The target is cystatin-A-like isoform X1 from Cyprinidae, the carp family, and the sequence used here may be one domain of it. Its binding site is a patch of strands and adjoining loops, where hydrophobic side chains lie among charged ones.

Target sequence: MSIPGGWSHIKLFDPEVKKICLELRPEMEKKIGTDFKIFIPVVYSYQVVAGTNYMFKVLVDADGDGECVHALIFQALPCYGGELIVKEIQCHKSVDDPLIPLEHLQK

The starting design is a helical minibinder of 72 residues: GAEEEEDRRFAERLERRLRSSSPEVQAQVAEAYLESEDFQRALREFAGTPAGEALGRLRRLLERYREEAARQ

Predicted complex (target, then binder):
């Protein structure tokens, strides 16, 4: 299904990946500087590296926008403690905006 | 109250956005939103209010999108 070093096609959340996304809600809120009223993981893509990169689309409602955020996450290998790092967040996305990994959108 | 009115407006805005979205996006949002704890809690909390009615309309629309996706 996935190709090492490449990004997967868009996937619906499974319970394990959803848990990762939900655990990162406070860090995402902190980086954006606002508290979300709702936080609903919609779809994701992943990339196997020395660990795993994720790109999440999450439905949020920050002060009446009713919009999405797209978040780039890194999860370290278990032997390094499985640390989760929020690398980048794009705010003010629409449900209609495609979830495209930022590395491929460069320029 | 203010929270109820915000939830009503959100439900109506999302409904409007989704009606113009692709079937793929409609299915993705329907799957995620119908199963979310936030949505289920709002349906229970605002039952019998204008917000609850708006959320109920949104629920039925999302259920239709999920059914349509299952037939694809």
């Amino acid at each position: 299904m996935s190709i090492p070093g490449g990004w997967s096609h868009i996937k619906l959340f499974d319970p394990e990946v959803k848990k990762i996304c939900l655990e990162l809600r406070p860090e995402m809120e902190k980086k954006i500087g606002t508290d979300f009223k709702i936080f609903i993981p919609v779809v994701y893509s992943y990339q196997v590296v020395a660990g795993t990169n994720y790109m999440f689309k999450v439905l949020v409602d920050a002060d009446g926008d009713g919009e999405c955020v797209h978040a780039l996450i890194f999860q370290a290998l278990p032997c390094y403690g499985g640390e989760l790092i929020v690398k980048e967040i794009q705010c003010h996305k629409s449900v209609d905006d495609p979830l495209i990994p930022l590395e491929h959108l460069q320029k | 109250g203010a929270e109820e009115e915000e939830d009503r407006r959100f439900a109506e805005r999302l409904e409007r956005r989704l009606r113009s979205s692709s079937p793929e996006v409609q299915a993705q949002v329907a799957e995620a939103y119908l199963e979310s704890e936030d949505f289920q809690r709002a349906l229970r909390e605002f039952a019998g209010t204008p917000a609850g009615e708006a959320l109920g309309r949104l629920r039925r629309l999302l259920e239709r999108y999920r059914e349509e996706a299952a037939r694809q």

Every structure and binding outcome here comes from computation, not measurement. Each design is compared with the baseline, the best design up to that point.

Problem: Can R17Y+Y33I be regarded as beneficial for engagement of the target?

Solution: No, it is predicted to be highly detrimental. In the baseline, binder R17 in helix 1 forms a salt bridge with target E67 and a hydrogen bond to target S94, while binder Y33 in helix 2 rests against target I40 and L59. The variant cannot be placed reliably on the target, and this design does not separate the effects of its mutations.

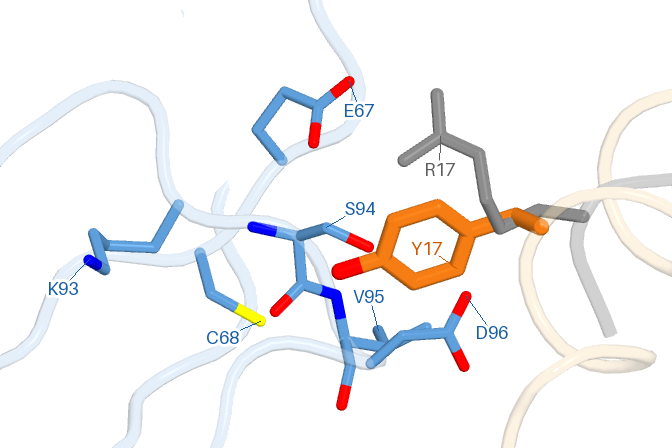
R17Y overlaid on the baseline pose near target E67, S94 and V95, with the old side chain gray, the new one orange and target residues blue. Throughout, dashed lines are the polar contacts of just the one model drawn; the description keeps to bonds found in a majority of the models.

Problem: Would you expect A32Q to help this binder engage the target?

Solution: No, it is expected to hinder engagement severely. Binder A32 in helix 2 sits against target V42, and with glutamine there, no convincing complex emerges. A spot that suits a methyl group probably has little room for a longer, polar side chain.

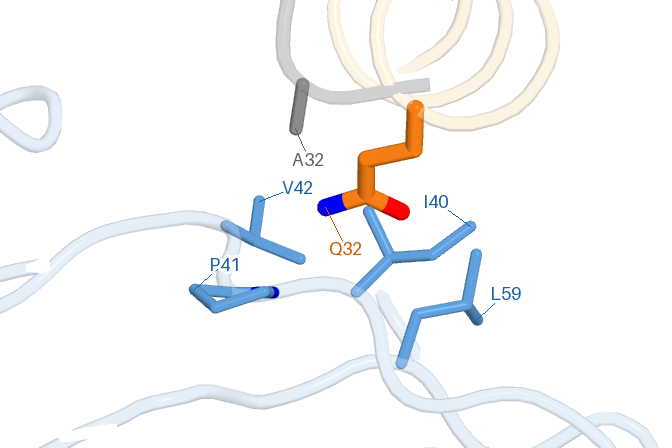
A32Q overlaid on the baseline pose, beside target I40, P41, V42 and L59.

Problem: Is the R17N variant predicted to bind the target more strongly?

Solution: No, it is predicted to bind far more weakly, and its position on the target is uncertain. Changing binder R17 alone is therefore enough to do harm. Asparagine is neutral and much shorter than arginine, so it plausibly lacks the charge and reach to engage the target around E67 and S94.

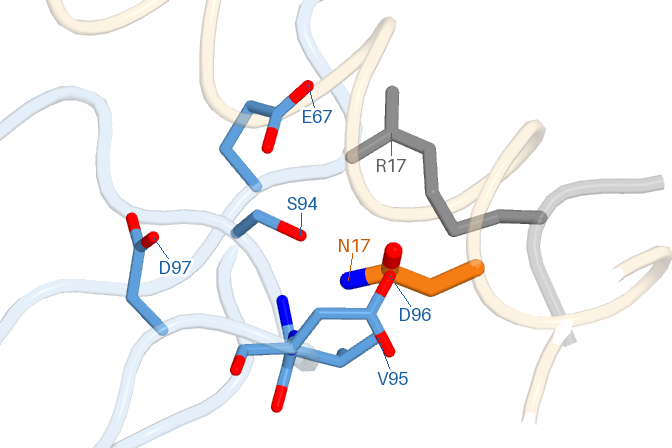
R17N overlaid on the baseline pose, near target E67, S94 and D96.

Problem: Assess whether the S21R variant is likely to gain or lose affinity for the target.

Solution: It is predicted to lose a great deal of affinity. Binder S21, in the loop after helix 1, hydrogen bonds to target D96. Arginine could in principle pair with that aspartate, yet the variant has no dependable binding mode. The small size of serine may matter more here than an opposite charge.

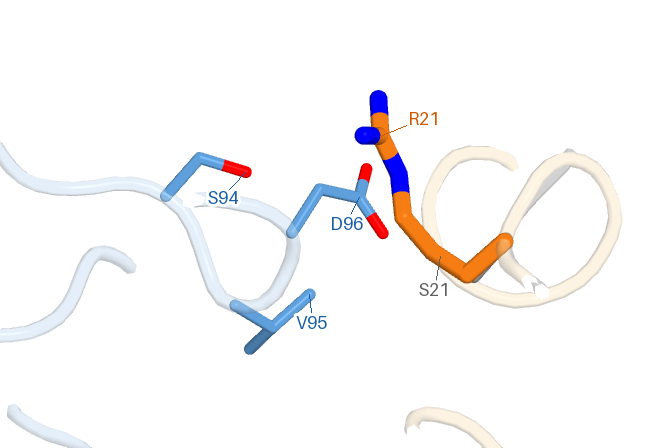
S21R overlaid on the baseline pose, beside target S94, V95 and D96.

Problem: If the baseline acquires V29A, which direction would binding move?

Solution: Sharply downward, the prediction says. Binder V29 in helix 2 meets target V95, and the alanine variant finds no well-defined place on the target. Trimming the valine presumably leaves a gap in the hydrophobic packing.

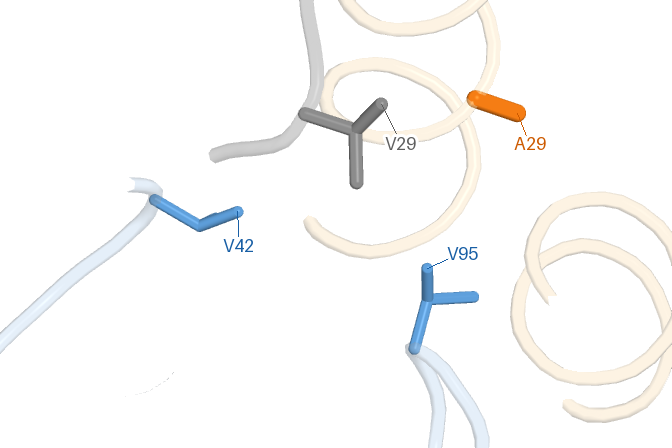
V29A overlaid on the baseline pose, with target V42 and V95.

Problem: Can R17T+Q28I be regarded as beneficial for engagement?

Solution: No, the computed effect is strongly detrimental. The pair replaces binder R17, the partner of target E67 and S94, and binder Q28, which lies in helix 2 against target V43. The resulting complex is too uncertain to interpret. Given R17N, losing the arginine could be enough, but neither mutation is isolated here.

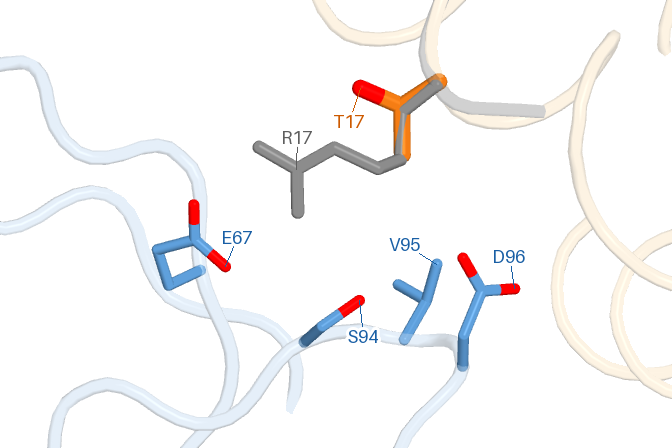
R17T overlaid on the baseline pose, near target E67, S94 and V95.

Problem: Would you expect Q28L to help the binder engage the target?

Solution: No, it greatly hinders modelled engagement. Leucine might seem a natural partner for target V43, but substituting it for binder Q28 leaves no trustworthy bound arrangement. The shape or polar tip of glutamine may matter, though its contact with the valine does not explain why.

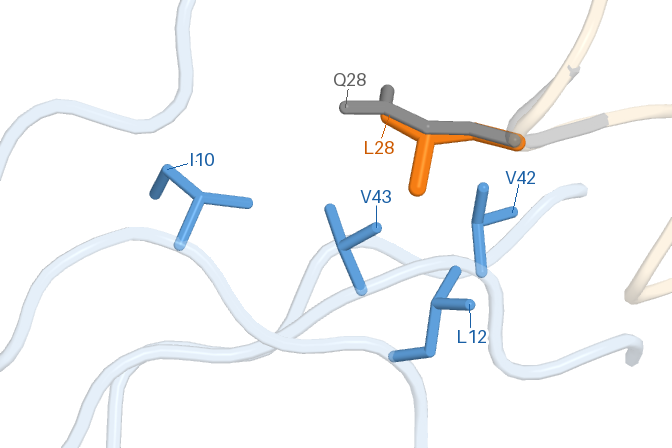
Q28L overlaid on the baseline pose, beside target I10, L12 and V43.

Problem: Is the Q28A variant predicted to bind more strongly?

Solution: No, its predicted binding is much weaker, with no clear placement on the target. Alanine may be too short to reach target V43 as binder Q28 does. Together with Q28L, this suggests that a nonpolar side chain, small or large, is a poor substitute here.

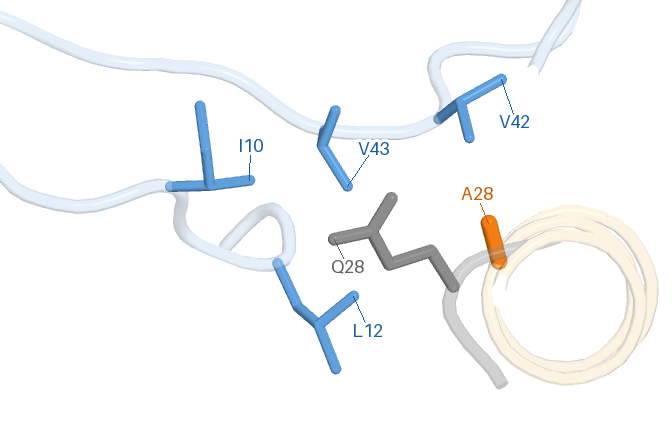
Q28A with target I10, L12, V42 and V43.

Problem: Assess whether F10Y is likely to raise or lower affinity.

Solution: It is expected to lower affinity substantially. Binder F10 in helix 1 lies against target I38 and D61. Tyrosine adds only a hydroxyl, yet the variant cannot be positioned with confidence. That group may crowd the site or be buried without a hydrogen-bonding partner.

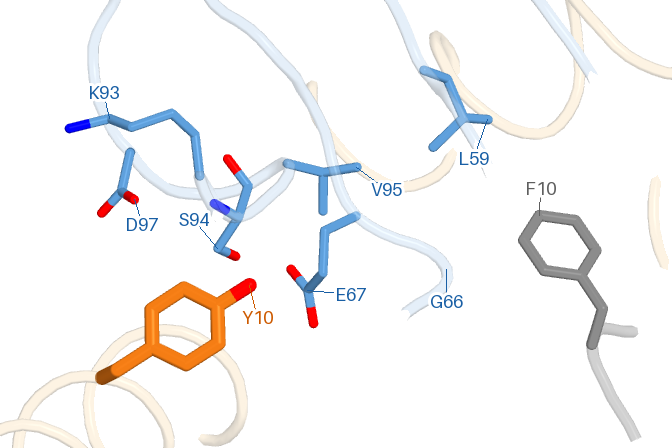
F10Y overlaid on the baseline pose, with target L59, G66, E67 and V95.

Problem: Suppose the baseline acquires E6R+L14F. Which way would binding move?

Solution: Upward, by prediction, and this design becomes the baseline. In helix 1, binder L14 only grazes target L59, whereas F14 settles against target L59, G64 and G66. Binder E6 gives up its salt bridge with target K37, and R6 puts a like charge near that lysine. Binder F10 gains contact with target A62, D63 and G64, while binder R17 loses its salt bridge to target E67 and binder V29 leaves target V95. The added aromatic packing plausibly outweighs these costs, but neither mutation is tested alone.

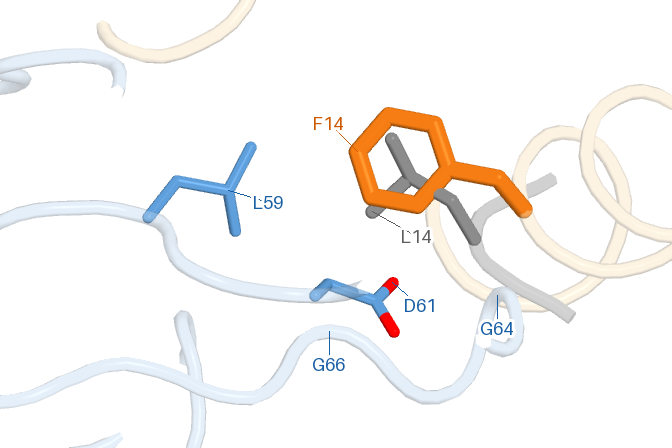
L14F with target L59, D61, G64 and G66.

Problem: Can S36Q be regarded as beneficial for engaging the target?

Solution: No, it is modelled as very detrimental. Binder S36, in the loop between helices 2 and 3, tucks against target I40. The glutamine variant yields no reliable complex, perhaps because the longer side chain cannot fit so close an approach.

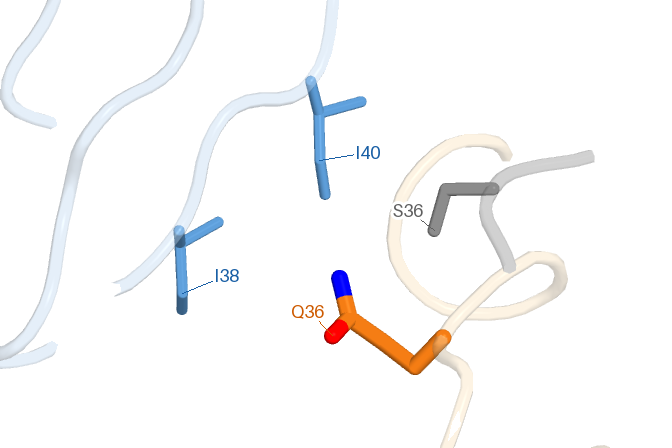
S36Q overlaid on the baseline pose, beside target I38 and I40.

Problem: Would you expect R13K to help this binder engage the target?

Solution: No, predicted engagement is about the same, so the baseline keeps R13. Either side chain at this helix 1 position touches target G64, and lysine adds a salt bridge with target D65. The new pairing may bring little because water competes for charged groups.

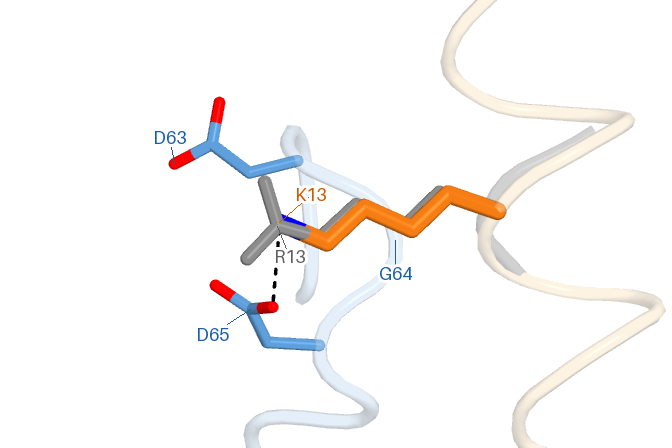
R13K with target D63, G64 and D65.

Problem: Is the F10L variant predicted to bind the target more strongly?

Solution: No, it is predicted to bind far more weakly. Binder F10 spreads along the target loop from D61 to G64, whereas leucine reaches only D63. Binder V29 regains target V95, which does not compensate. Alongside F10Y, this points to a need for a broad aromatic ring without a polar tip.

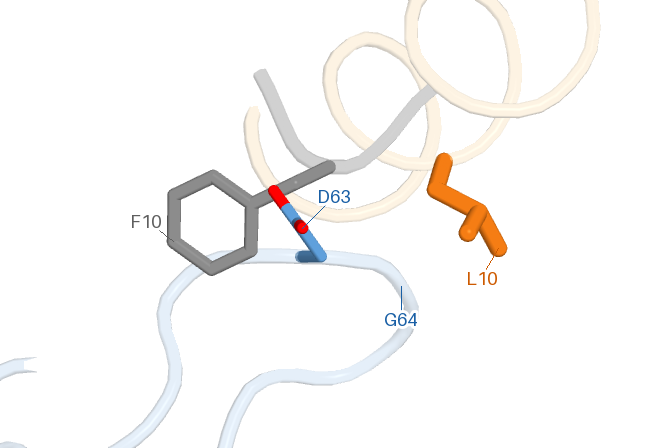
F10L near target D63 and G64, with the old binder laid onto the new pose.

Problem: Assess whether the D7M variant is likely to gain or lose affinity.

Solution: It is predicted to gain affinity, and D7M joins E6R+L14F in the baseline. Binder D7 in helix 1 has no consistent target contact, while M7 lies against target K37, I38 and D61. Binder R6 is no longer close to target K37, and now touches target D63 and hydrogen bonds to the backbone of target D61. Binder F10 trades target A62 and D63 for V60. Methionine probably helps by filling unused space and removing a negative charge near an acidic loop.

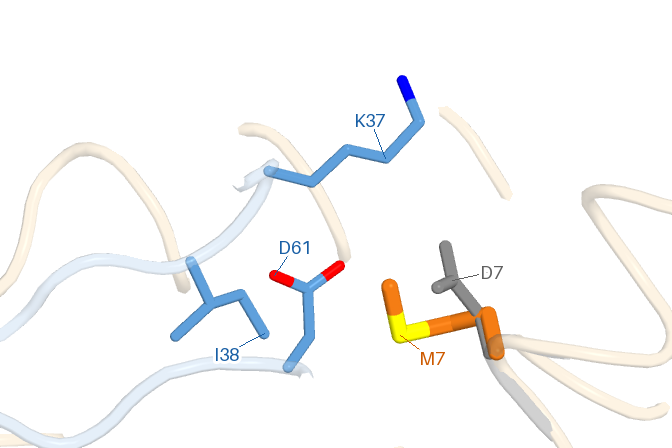
D7M near target K37, I38 and D61, with the old binder laid onto the new pose.

Problem: If the baseline acquires S20G, which direction would binding move?

Solution: Probably nowhere; computed binding stays about level, and the baseline is unchanged. Binder position 20, at the end of helix 1, makes no lasting contact with the target as either serine or glycine, which may be why it tolerates the swap.

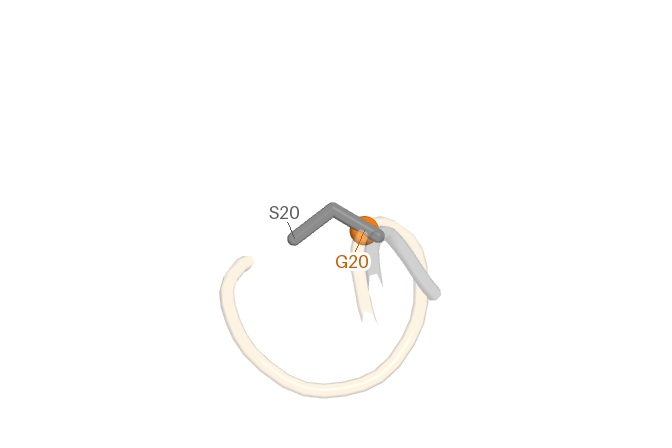
S20G, with no target residue close enough to be drawn.

Problem: Can Y33V be regarded as beneficial for engagement of the target?

Solution: Yes, it is predicted to be beneficial, and it is carried forward. Binder V33 keeps the tyrosine's contact with target I40 but not with target L59. Binder F10 now reaches target I38 and L59, and binder R9 forms a salt bridge with target D63. In exchange, binder R17 loses its hydrogen bond to target S94, and binder V29 and D38 part from target L59 and K37, respectively. The smaller residue may let helix 1 settle more snugly. This also suggests that R17Y was the main problem in R17Y+Y33I, although both the substitution and the baseline differ.

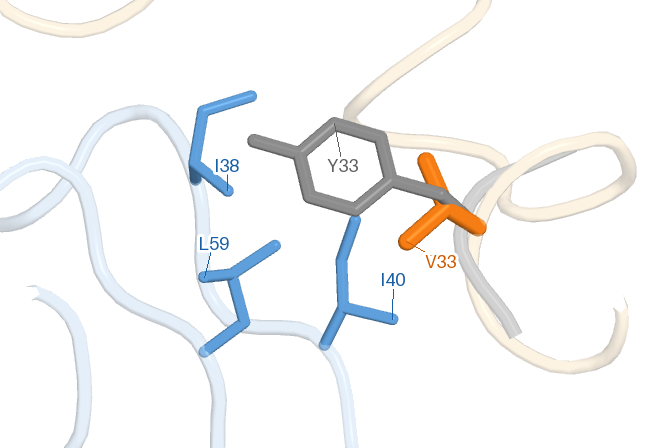
Y33V with target I38, I40 and L59.

The best design overall is E6R+D7M+L14F+Y33V, which has a confidently modelled interface and is predicted to bind far better than the start.

Final sequence: GAEEERMRRFAERFERRLRSSSPEVQAQVAEAVLESEDFQRALREFAGTPAGEALGRLRRLLERYREEAARQ

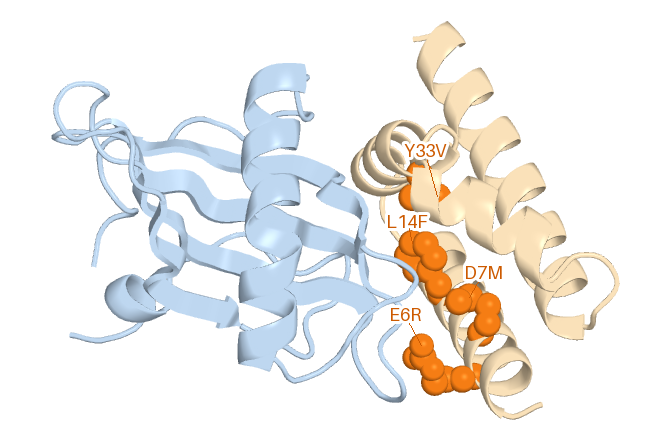
The whole final complex, with the target pale blue, the binder pale orange and the side chains that differ from the start as orange spheres.

For this target, the predictions favor a hydrophobic face on binder helix 1. Methionine at position 7 covers target K37, I38 and D61, phenylalanine at 10 covers target I38 and L59 through D61, and phenylalanine at 14 meets target L59, E67 and V95. On helix 2, they favor compact nonpolar residues: binder V25 and V29 against target V95, binder A32 against target V42, and binder V33 against target I40.

Polar residues surround this core in the favored design. Binder R6, R9 and R17 pair with target D61, D63 and E67, respectively, binder E3 and E45 with target K37, and binder D38 with target R25. The predictions also favor keeping the binder's loop serines at 21 and 36 and its glutamine at 28, while lysine at 13 and glycine at 20 make little difference. They argue against replacing binder R17, putting long side chains at 21, 32 or 36, shrinking V29, making position 28 nonpolar, or exchanging F10 for tyrosine or leucine.